Fitting a minibinder to a charged face of a GGDEF domain

The chemical problem at this site was how to cover a small greasy patch surrounded by charges. The target, a GGDEF domain-containing protein from Gammaproteobacteria, offered methionine, tyrosine and alanine on a helix, with arginines, lysines and polar loops nearby. A binder had to bury the patch while finding partners for the polar groups around it. All the structures and binding effects here were computed, and none was measured.

The target sequence: ILVPLNQHLIQDKLTGAFNRHKWDEQIEMQLGLAQRGGYSFGLIVLDVDYFKQVNDQFGHQVGDQLLQQLVKQLQQRIRATDTLFRLGGEEFAILLPMQDIDTTYTLAETLRAQMEALQLDGLPAFTISLGVTCYQPMDNETAIFRRADMALYRAKAQGRNCVVQQLVEE

The starting binder: QSPRERNEEERREFERQFAEIARAFIELIERLKEEGDEDGAEETEEDYAEFLESAAEMNEIFDKIEELQLTADALENR

Backbone model:
């Protein structure tokens, strides 16, 4: 049965990234696959560095354009099977099916470097900070997301414009 | 190891990670102020406040798990 897709039900209107509703669906699916064994996935959570200052100095229209360009650049780099979500104002997540921590980290660093090097007319320079992890045994949605989120806070606390990975310690 | 002992170990590990990140935030905020980057310091203080709120939510979860375990033990002993 095809349910007519209203893109506004699963996509963020400003950026075209998937929304929180789609995130809830996709993370549940990935966890279900991983919990059956023999499967893992990567998770990246990222924020735009100093986004409040962009809005304060250049106005919300420039901030909105920045988010649109961010999503465009991220989607050009990730695979068709990867999914990109906007979870908050300047907070985004990427799910990476079948990827381990090393591959997830390498992609995150590629994305970080790409944003740092980006030069577009009409947009101020910006960077992003990223926290990365992968599925680990006994993870539920809260556990894996909070682990990536803690890594993101560590990236911000270390000075921003960097990638921090976190796995469950033995 | 009992479920209570596991929860206590997870809490201690969370507290270690929290302290490390909090120290790093405080040091960064001080450095930004010394460099005269008041806007950067202010935005970093806001991020730190969000981090503290997230940590407080996690502490509530740990407290609730302990409360439920104690209630379950009491019901079994009735």
């Amino acid at each position: 049965i095809l349910v007519p897709l209203n893109q506004h039900l699963i996509q963020d209107k400003l950026t075209g990234a998937f929304n929180r509703h789609k995130w809830d669906e996709q993370i549940e699916m990935q966890l279900g696959l991983a919990q059956r064994g023999g499967y893992s996935f990567g998770l990246i959570v990222l924020d735009v560095d100093y986004f409040k200052q962009v809005n304060d100095q250049f106005g919300h229209q420039v901030g909105d354009q920045l988010l649109q360009q961010l999503v465009k650049q991220l989607q050009q780099r990730i695979r068709a099977t990867d999914t990109l979500f906007r979870l908050g104002g300047e907070e985004f997540a990427i799910l990476l099916p079948m990827q381990d921590i090393d591959t997830t980290y390498t992609l995150a660093e590629t994305l970080r470097a790409q944003m740092e090097a980006l030069q577009l007319d009409g947009l101020p320079a910006f960077t992003i900070s990223l926290g990365v992890t992968c599925y680990q045994p006994m993870d539920n949605e809260t556990a894996i997301f909070r682990r990536a989120d803690m890594a993101l806070y560590r990236a911000k606390a270390q000075g921003r414009n960097c990638v921090v990975q976190q796995l469950v310690e033995e | 190891q009992s479920p209570r002992e596991r929860n206590e170990e997870e809490r201690r590990e969370f507290e270690r990670q929290f302290a490390e990140i909090a120290r790093a935030f405080i040091e960064l905020i001080e450095r930004l102020k010394e460099e005269g980057d008041e806007d950067g310091a202010e935005e970093t203080e806001e991020d730190y406040a969000e981090f503290l709120e997230s940590a407080a939510e996690m502490n509530e979860i740990f407290d609730k798990i302990e409360e439920l375990q104690l209630t379950a033990d009491a019901l079994e002993n009735r």

The binder, 78 residues long, met the target with two helices. At each step a script changed the parent, meaning the best design so far, and the variant was compared with that parent.

Step 1. We began with histidine in place of Ser54, on the binder's second helix, where serine only grazed the target's Arg146 and Tyr153. It seemed that this left predicted affinity higher. His54 lay against Tyr153 and hydrogen-bonded to both that tyrosine and the target's Asp149. The polar ring probably bridged a gap that serine was too short to cross. This variant became the parent.

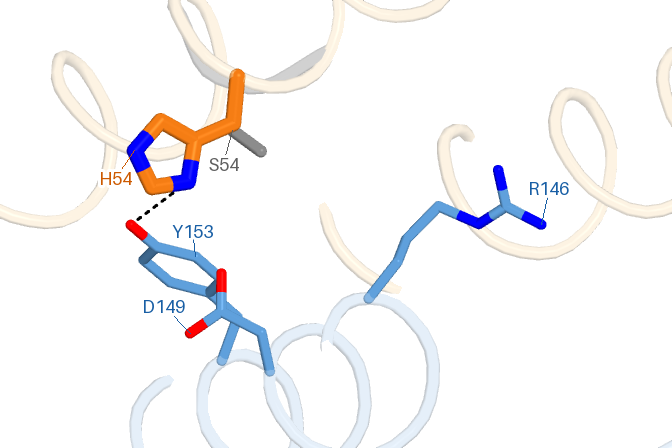
Histidine in place of Ser54 near the target's Arg146, Asp149 and Tyr153, with the old side chain gray, the new one orange and target residues blue. Only one of the repeated predictions is pictured each time, with dashes for its possible hydrogen bonds; the text goes by what most predictions agree on, which may be fewer bonds.

Step 2. Next came aspartate in place of Gln17 and glutamate in place of Arg23 on the first helix, with arginine in place of Gly40 on the second. Gln17 had brushed the target's Met150, Arg154 and Gln166, Gly40 had skimmed Tyr50 and Gln53, and Arg23 had no lasting partner. The thing to know about this trio is that it strengthened the modelled interaction. Asp17 formed a salt bridge with Arg154, Arg40 rested on Tyr50, and Glu23 stayed free. The binder's Arg16 also paired with the target's Glu169. Better charge matching may have helped, though no single change could be credited. All three were kept.

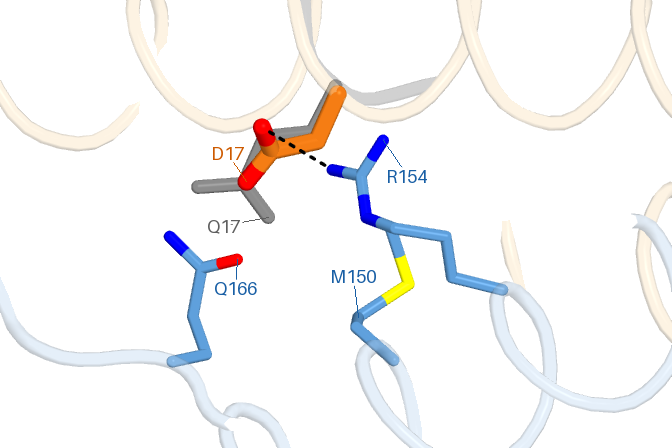
Aspartate in place of Gln17, with the target's Met150, Arg154 and Gln166.

Step 3. On the first helix, aspartate went in place of Glu10, which had no regular contact, and phenylalanine in place of Ile21, which sat against the target's Tyr153 and Arg154. I'd call this pair a heavy loser for predicted binding. No reliable complex emerged, so there were no new contacts to read. An aromatic ring may have crowded the space that isoleucine fitted, but the aspartate could also have contributed. The parent stayed.

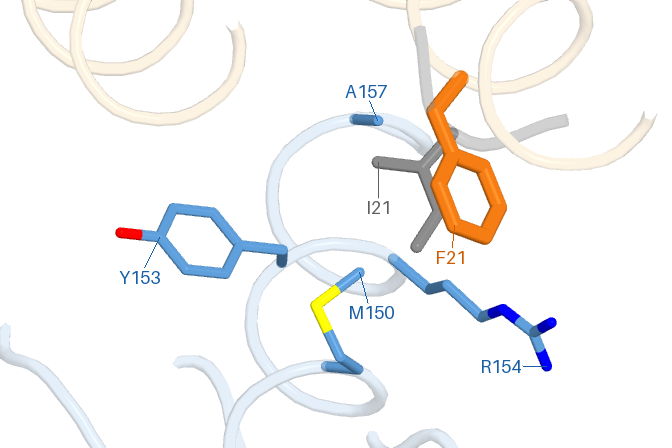
Phenylalanine in place of Ile21, with the target's Met150, Tyr153, Arg154 and Ala157.

Step 4. This variant had methionine in place of Asp17, the partner of the target's Arg154, and proline in place of Glu43. From the second helix, Glu43 had leaned on the target's Tyr50 and Lys52 and hydrogen-bonded to Gln53 and the backbone of Phe51 and Lys52. The computed binding call was greatly weakened relative to the parent, and the binder's position became uncertain. Both acidic groups were gone, and proline tends to disrupt helices, so several causes were plausible. Neither change was kept.

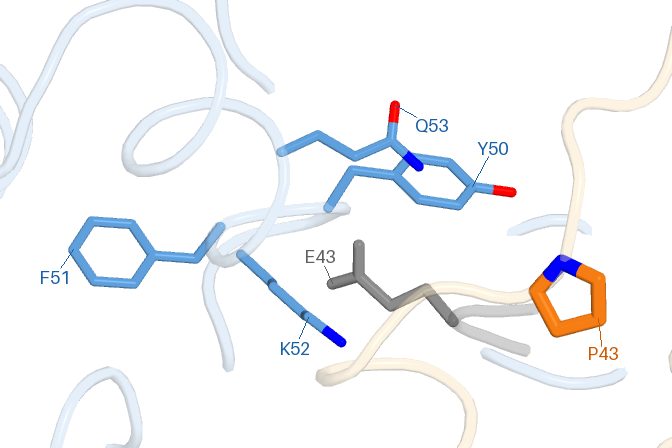
Proline in place of Glu43, laid onto the parent's pose, with the target's Tyr50, Phe51, Lys52 and Gln53.

Step 5. Here we had leucine in place of Glu13, glycine in place of Asp39 and tryptophan in place of Glu43. Glu13, on the first helix, had pressed against the target's like-charged Glu169. Asp39, on the second, had bonded through its backbone to Gln53, and Glu43 had held the Tyr50 to Gln53 stretch. Once these changes were made, the binder was predicted to bind far more loosely, with no dependable placement. Tryptophan could hardly reproduce glutamate's hydrogen bonds, which made it a suspect, although the changes were not separated. The set was dropped.

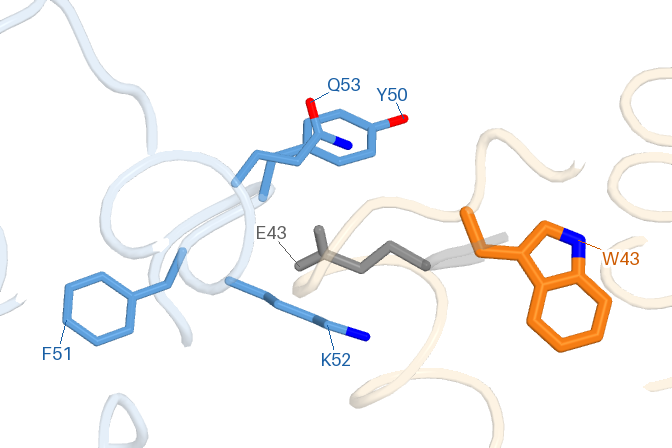
Tryptophan in place of Glu43, overlaid on the parent's pose, with the target's Tyr50, Phe51, Lys52 and Gln53.

Step 6. Tryptophan went in place of the binder's Phe51, a second-helix residue nestled against the target's Met150 and Tyr153. This appeared to leave predicted affinity lower. Trp51 touched the same residues, but the binder's Ile21 lost its contact with Tyr153. I inferred that the larger ring disturbed neighbouring packing without reaching anything new. Phenylalanine remained.

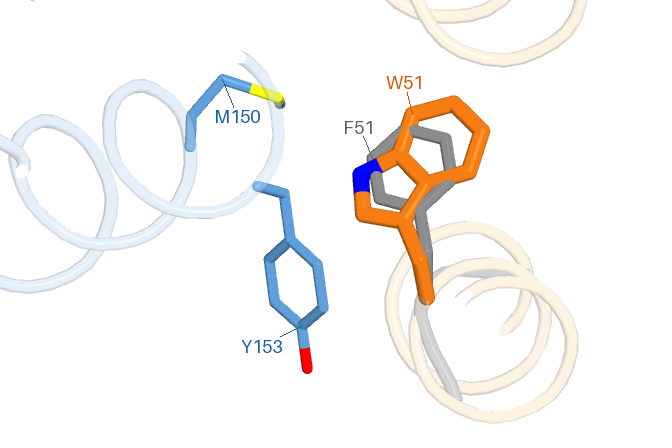
Tryptophan in place of the binder's Phe51, with the target's Met150 and Tyr153.

Step 7. Then came methionine in place of Asp39, whose backbone hydrogen-bonded to the target's Gln53. The point to take from this change is that it weakened the modelled interaction severely, leaving no trustworthy arrangement. The contacts did not explain this, since methionine has the same backbone groups. Perhaps a long, greasy side chain suited this polar edge poorly. The parent stood.

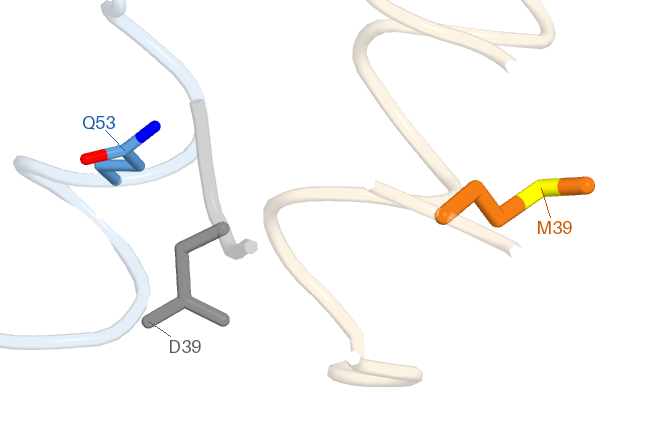
Methionine in place of Asp39, laid onto the parent's pose, with the target's Gln53.

Step 8. Histidine went in place of Glu20 on the first helix, and aspartate in place of Glu46 on the second. These glutamates had formed salt bridges with the target's Arg154 and Lys52, respectively. I'd call the combination a loser for predicted binding. Neither new residue held a stable contact. Histidine lacked the negative charge and aspartate probably lacked the reach, though their separate costs were unknown. Both glutamates stayed.

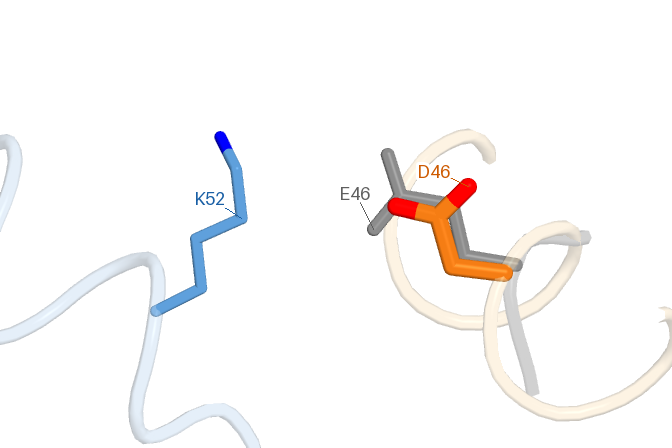
Aspartate in place of Glu46, with the target's Lys52.

Step 9. The changes were leucine in place of Ala24, which touched the target's Ala157 from the first helix, and glutamine in place of Met58, which lay along Arg146 from the second. The computed binding call was improved relative to the parent. Leu24 still met Ala157, presumably covering it more fully, while Gln58 kept the packing on Arg146 and added a hydrogen bond to it. Elsewhere the binder's Arg6, Phe14 and Glu46 gained packing against the target's Met138, Arg146 and Lys52, respectively. Either change could have driven the gain, and both entered the parent.

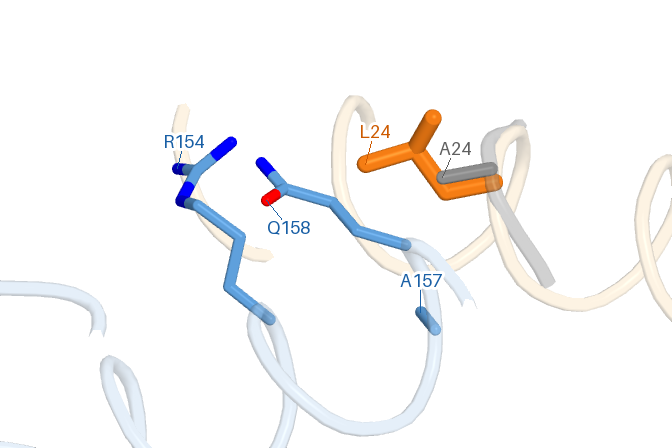
Leucine in place of Ala24, with the target's Arg154, Ala157 and Gln158.

Step 10. Tyrosine went in place of Phe14, which lay on the target's Arg146 and Met150 from the first helix. With it came aspartate in place of Glu50, a second-helix residue touching the target's Tyr153 and close to its like-charged Glu91. With both installed, the binder was expected to bind about as before. Tyr14 kept the same partners and Asp50 hydrogen-bonded to Tyr153, but the binder's Phe62 came off Arg146. Gains and losses may have cancelled. The parent was retained.

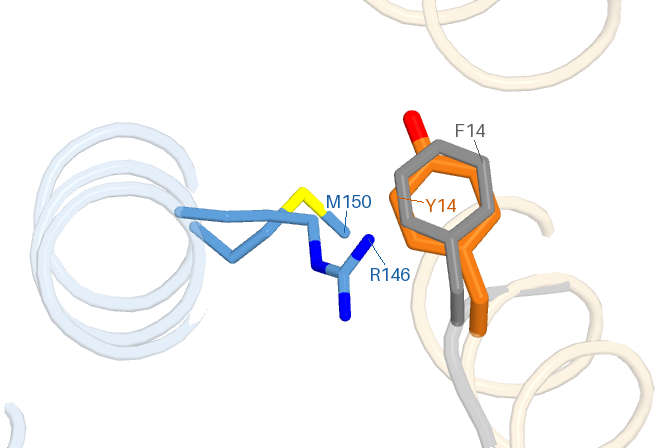
Tyrosine in place of Phe14, with the target's Arg146 and Met150.

Step 11. This step put glutamine in place of Glu13, still against the target's Glu169, and glycine in place of Asp39, which touched Gln53 and bonded to it through the backbone. It seemed that these left predicted affinity higher. Gln13 stayed against Glu169 and hydrogen-bonded to the target backbone at Leu167 and Glu169. Gly39 kept the bond to Gln53, although the binder's Glu46 lost its salt bridge to Lys52. Trading a repelling charge for an amide was a plausible benefit, but it was not tested alone. Both changes were carried forward.

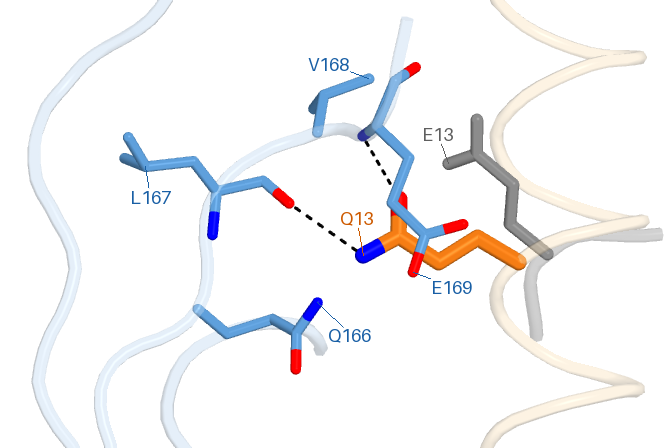
Glutamine in place of Glu13, with the target's Gln166, Leu167, Val168 and Glu169.

Step 12. The only change was methionine in place of Glu43, which by now hydrogen-bonded to the target backbone at Phe51, Lys52 and Gln53, as well as touching Tyr50. What matters here is that it weakened the modelled interaction drastically, and no convincing complex remained. Methionine offered similar length without a carboxylate, suggesting that the hydrogen bonds mattered more than filling the space. That also fitted steps 4 and 5. Glutamate stayed.

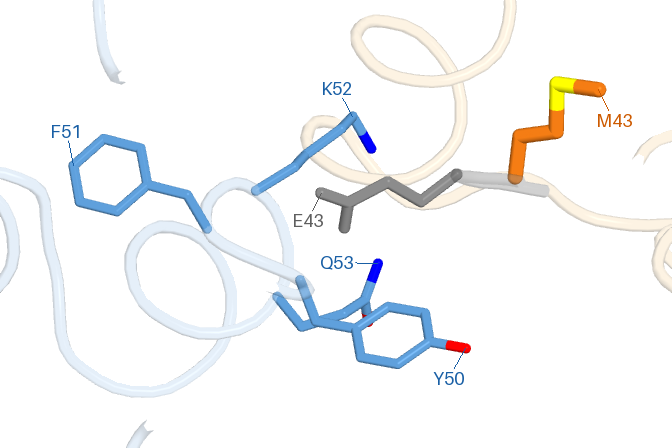
Methionine in place of Glu43, overlaid on the parent's pose, with the target's Tyr50, Phe51, Lys52 and Gln53.

Step 13. Methionine went in place of Leu28, which rested on the target's Ala157 and Gly159 from the first helix, and valine in place of Glu43, with its bonds to the target's Phe51 to Gln53 stretch. I'd call this a major loser for predicted binding. The binder found no well-defined position. Given step 12, losing the carboxylate was probably enough, so little could be concluded about Met28. Both were discarded.

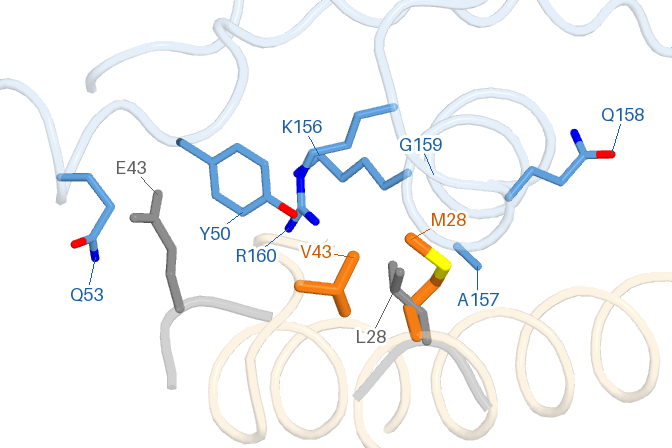
Valine in place of Glu43 and methionine in place of Leu28, laid onto the parent's pose, with target residues including Tyr50, Gln53, Ala157 and Gly159.

Step 14. We next had alanine in place of Asp47, a second-helix residue salt-bridged to the target's Arg160. The computed binding call was sharply weakened relative to the parent, with no credible placement. A methyl group cannot balance arginine's charge, and since this change came alone, the salt bridge looked like an anchor. Aspartate was retained.

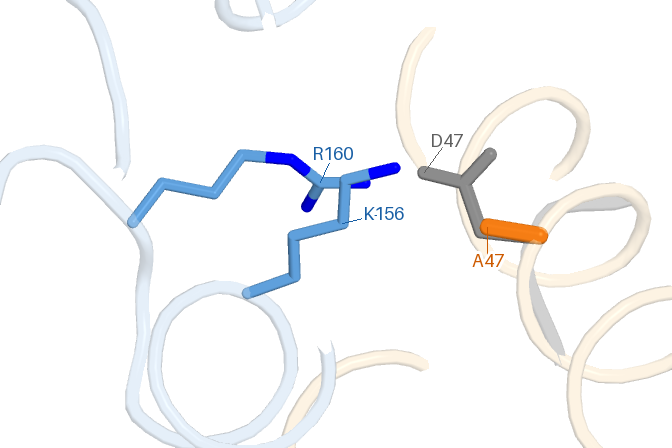
Alanine in place of Asp47, overlaid on the parent's pose, with the target's Lys156 and Arg160.

Step 15. Methionine went in place of Leu32, which only brushed the target's Tyr50 from the end of the first helix, and leucine in place of Glu50, which lay against the target's Tyr153. Once these were introduced, the binder was predicted to bind much more loosely, and its position could not be pinned down. The modest contacts at stake did not explain so large a loss. The parent was unchanged.

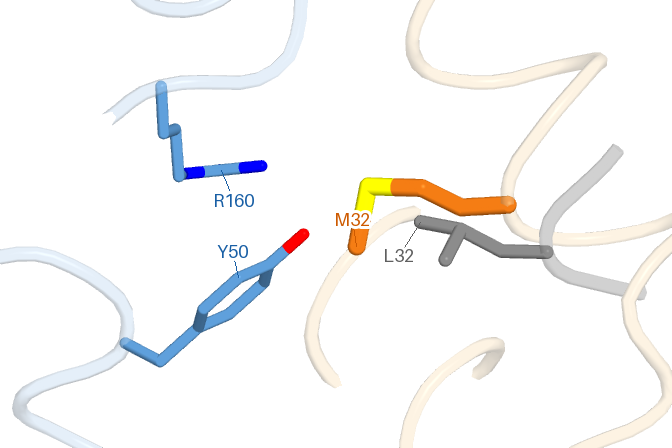
Methionine in place of Leu32, laid onto the parent's pose, with the target's Tyr50 and Arg160.

Step 16. This variant had glutamate in place of Asp17, tyrosine in place of Glu20 and glutamate in place of Gln58. Asp17, near the target's like-charged Glu169, and Glu20 had both salt-bridged to Arg154, while Gln58 had hydrogen-bonded to Arg146. Together the changes appeared to leave predicted affinity far lower. Glu17 bonded to the target's Gln166 instead, Tyr20 merely lay on Arg154, and Glu58 scarcely reached Arg146. The binder's Glu10 also lost its salt bridge to Arg146. Loosening the hold on both arginines probably outweighed the new contacts. None of the changes was kept.

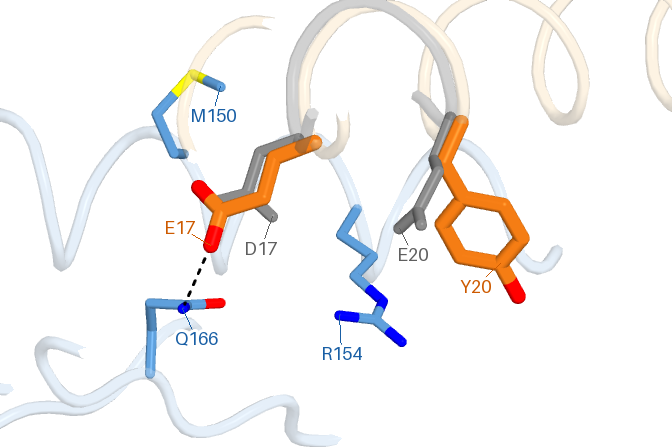
Glutamate in place of Asp17 and tyrosine in place of Glu20, with the target's Met150, Arg154 and Gln166.

The best design was the one from step 11, which was predicted to bind far better than the start, with a confidently modelled interface. It carried Gln13, Asp17, Glu23, Leu24, Gly39, Arg40, His54 and Gln58.

The final sequence: QSPRERNEEERRQFERDFAEIAELFIELIERLKEEGDEGRAEETEEDYAEFLEHAAEQNEIFDKIEELQLTADALENR

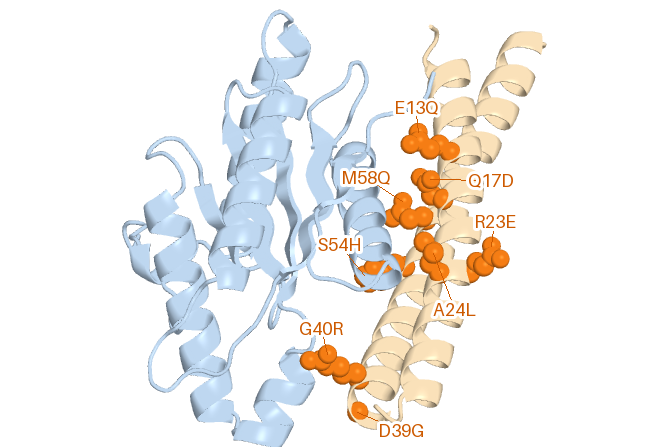
The whole final complex, with the target pale blue, the binder pale orange and side chains that differ from the start as orange spheres.

So what did this target want? The predictions favored a fitted hydrophobic centre, with the binder's Phe14, Ile21, Leu24, Phe25, Leu28 and Phe51 covering the target's Met150, Tyr153 and Ala157. Around it they favored well-placed acids: Glu43 for the target backbone from Phe51 to Gln53, Asp47 for Arg160 and, on less direct evidence, Asp17 and Glu20 for Arg154. Histidine at binder position 54 suited the target's Asp149 and Tyr153. Neutral amides at binder positions 13 and 58, facing the target's Glu169 and Arg146, belonged to favored combinations.

The predictions argued against removing the carboxylate at binder position 43 or 47, enlarging the binder's Phe51 to tryptophan, or putting methionine at position 39, where aspartate and glycine were accommodated. More tentatively, they disfavored an aromatic ring at position 21 and any combination that left the target's Arg154 with fewer acidic partners.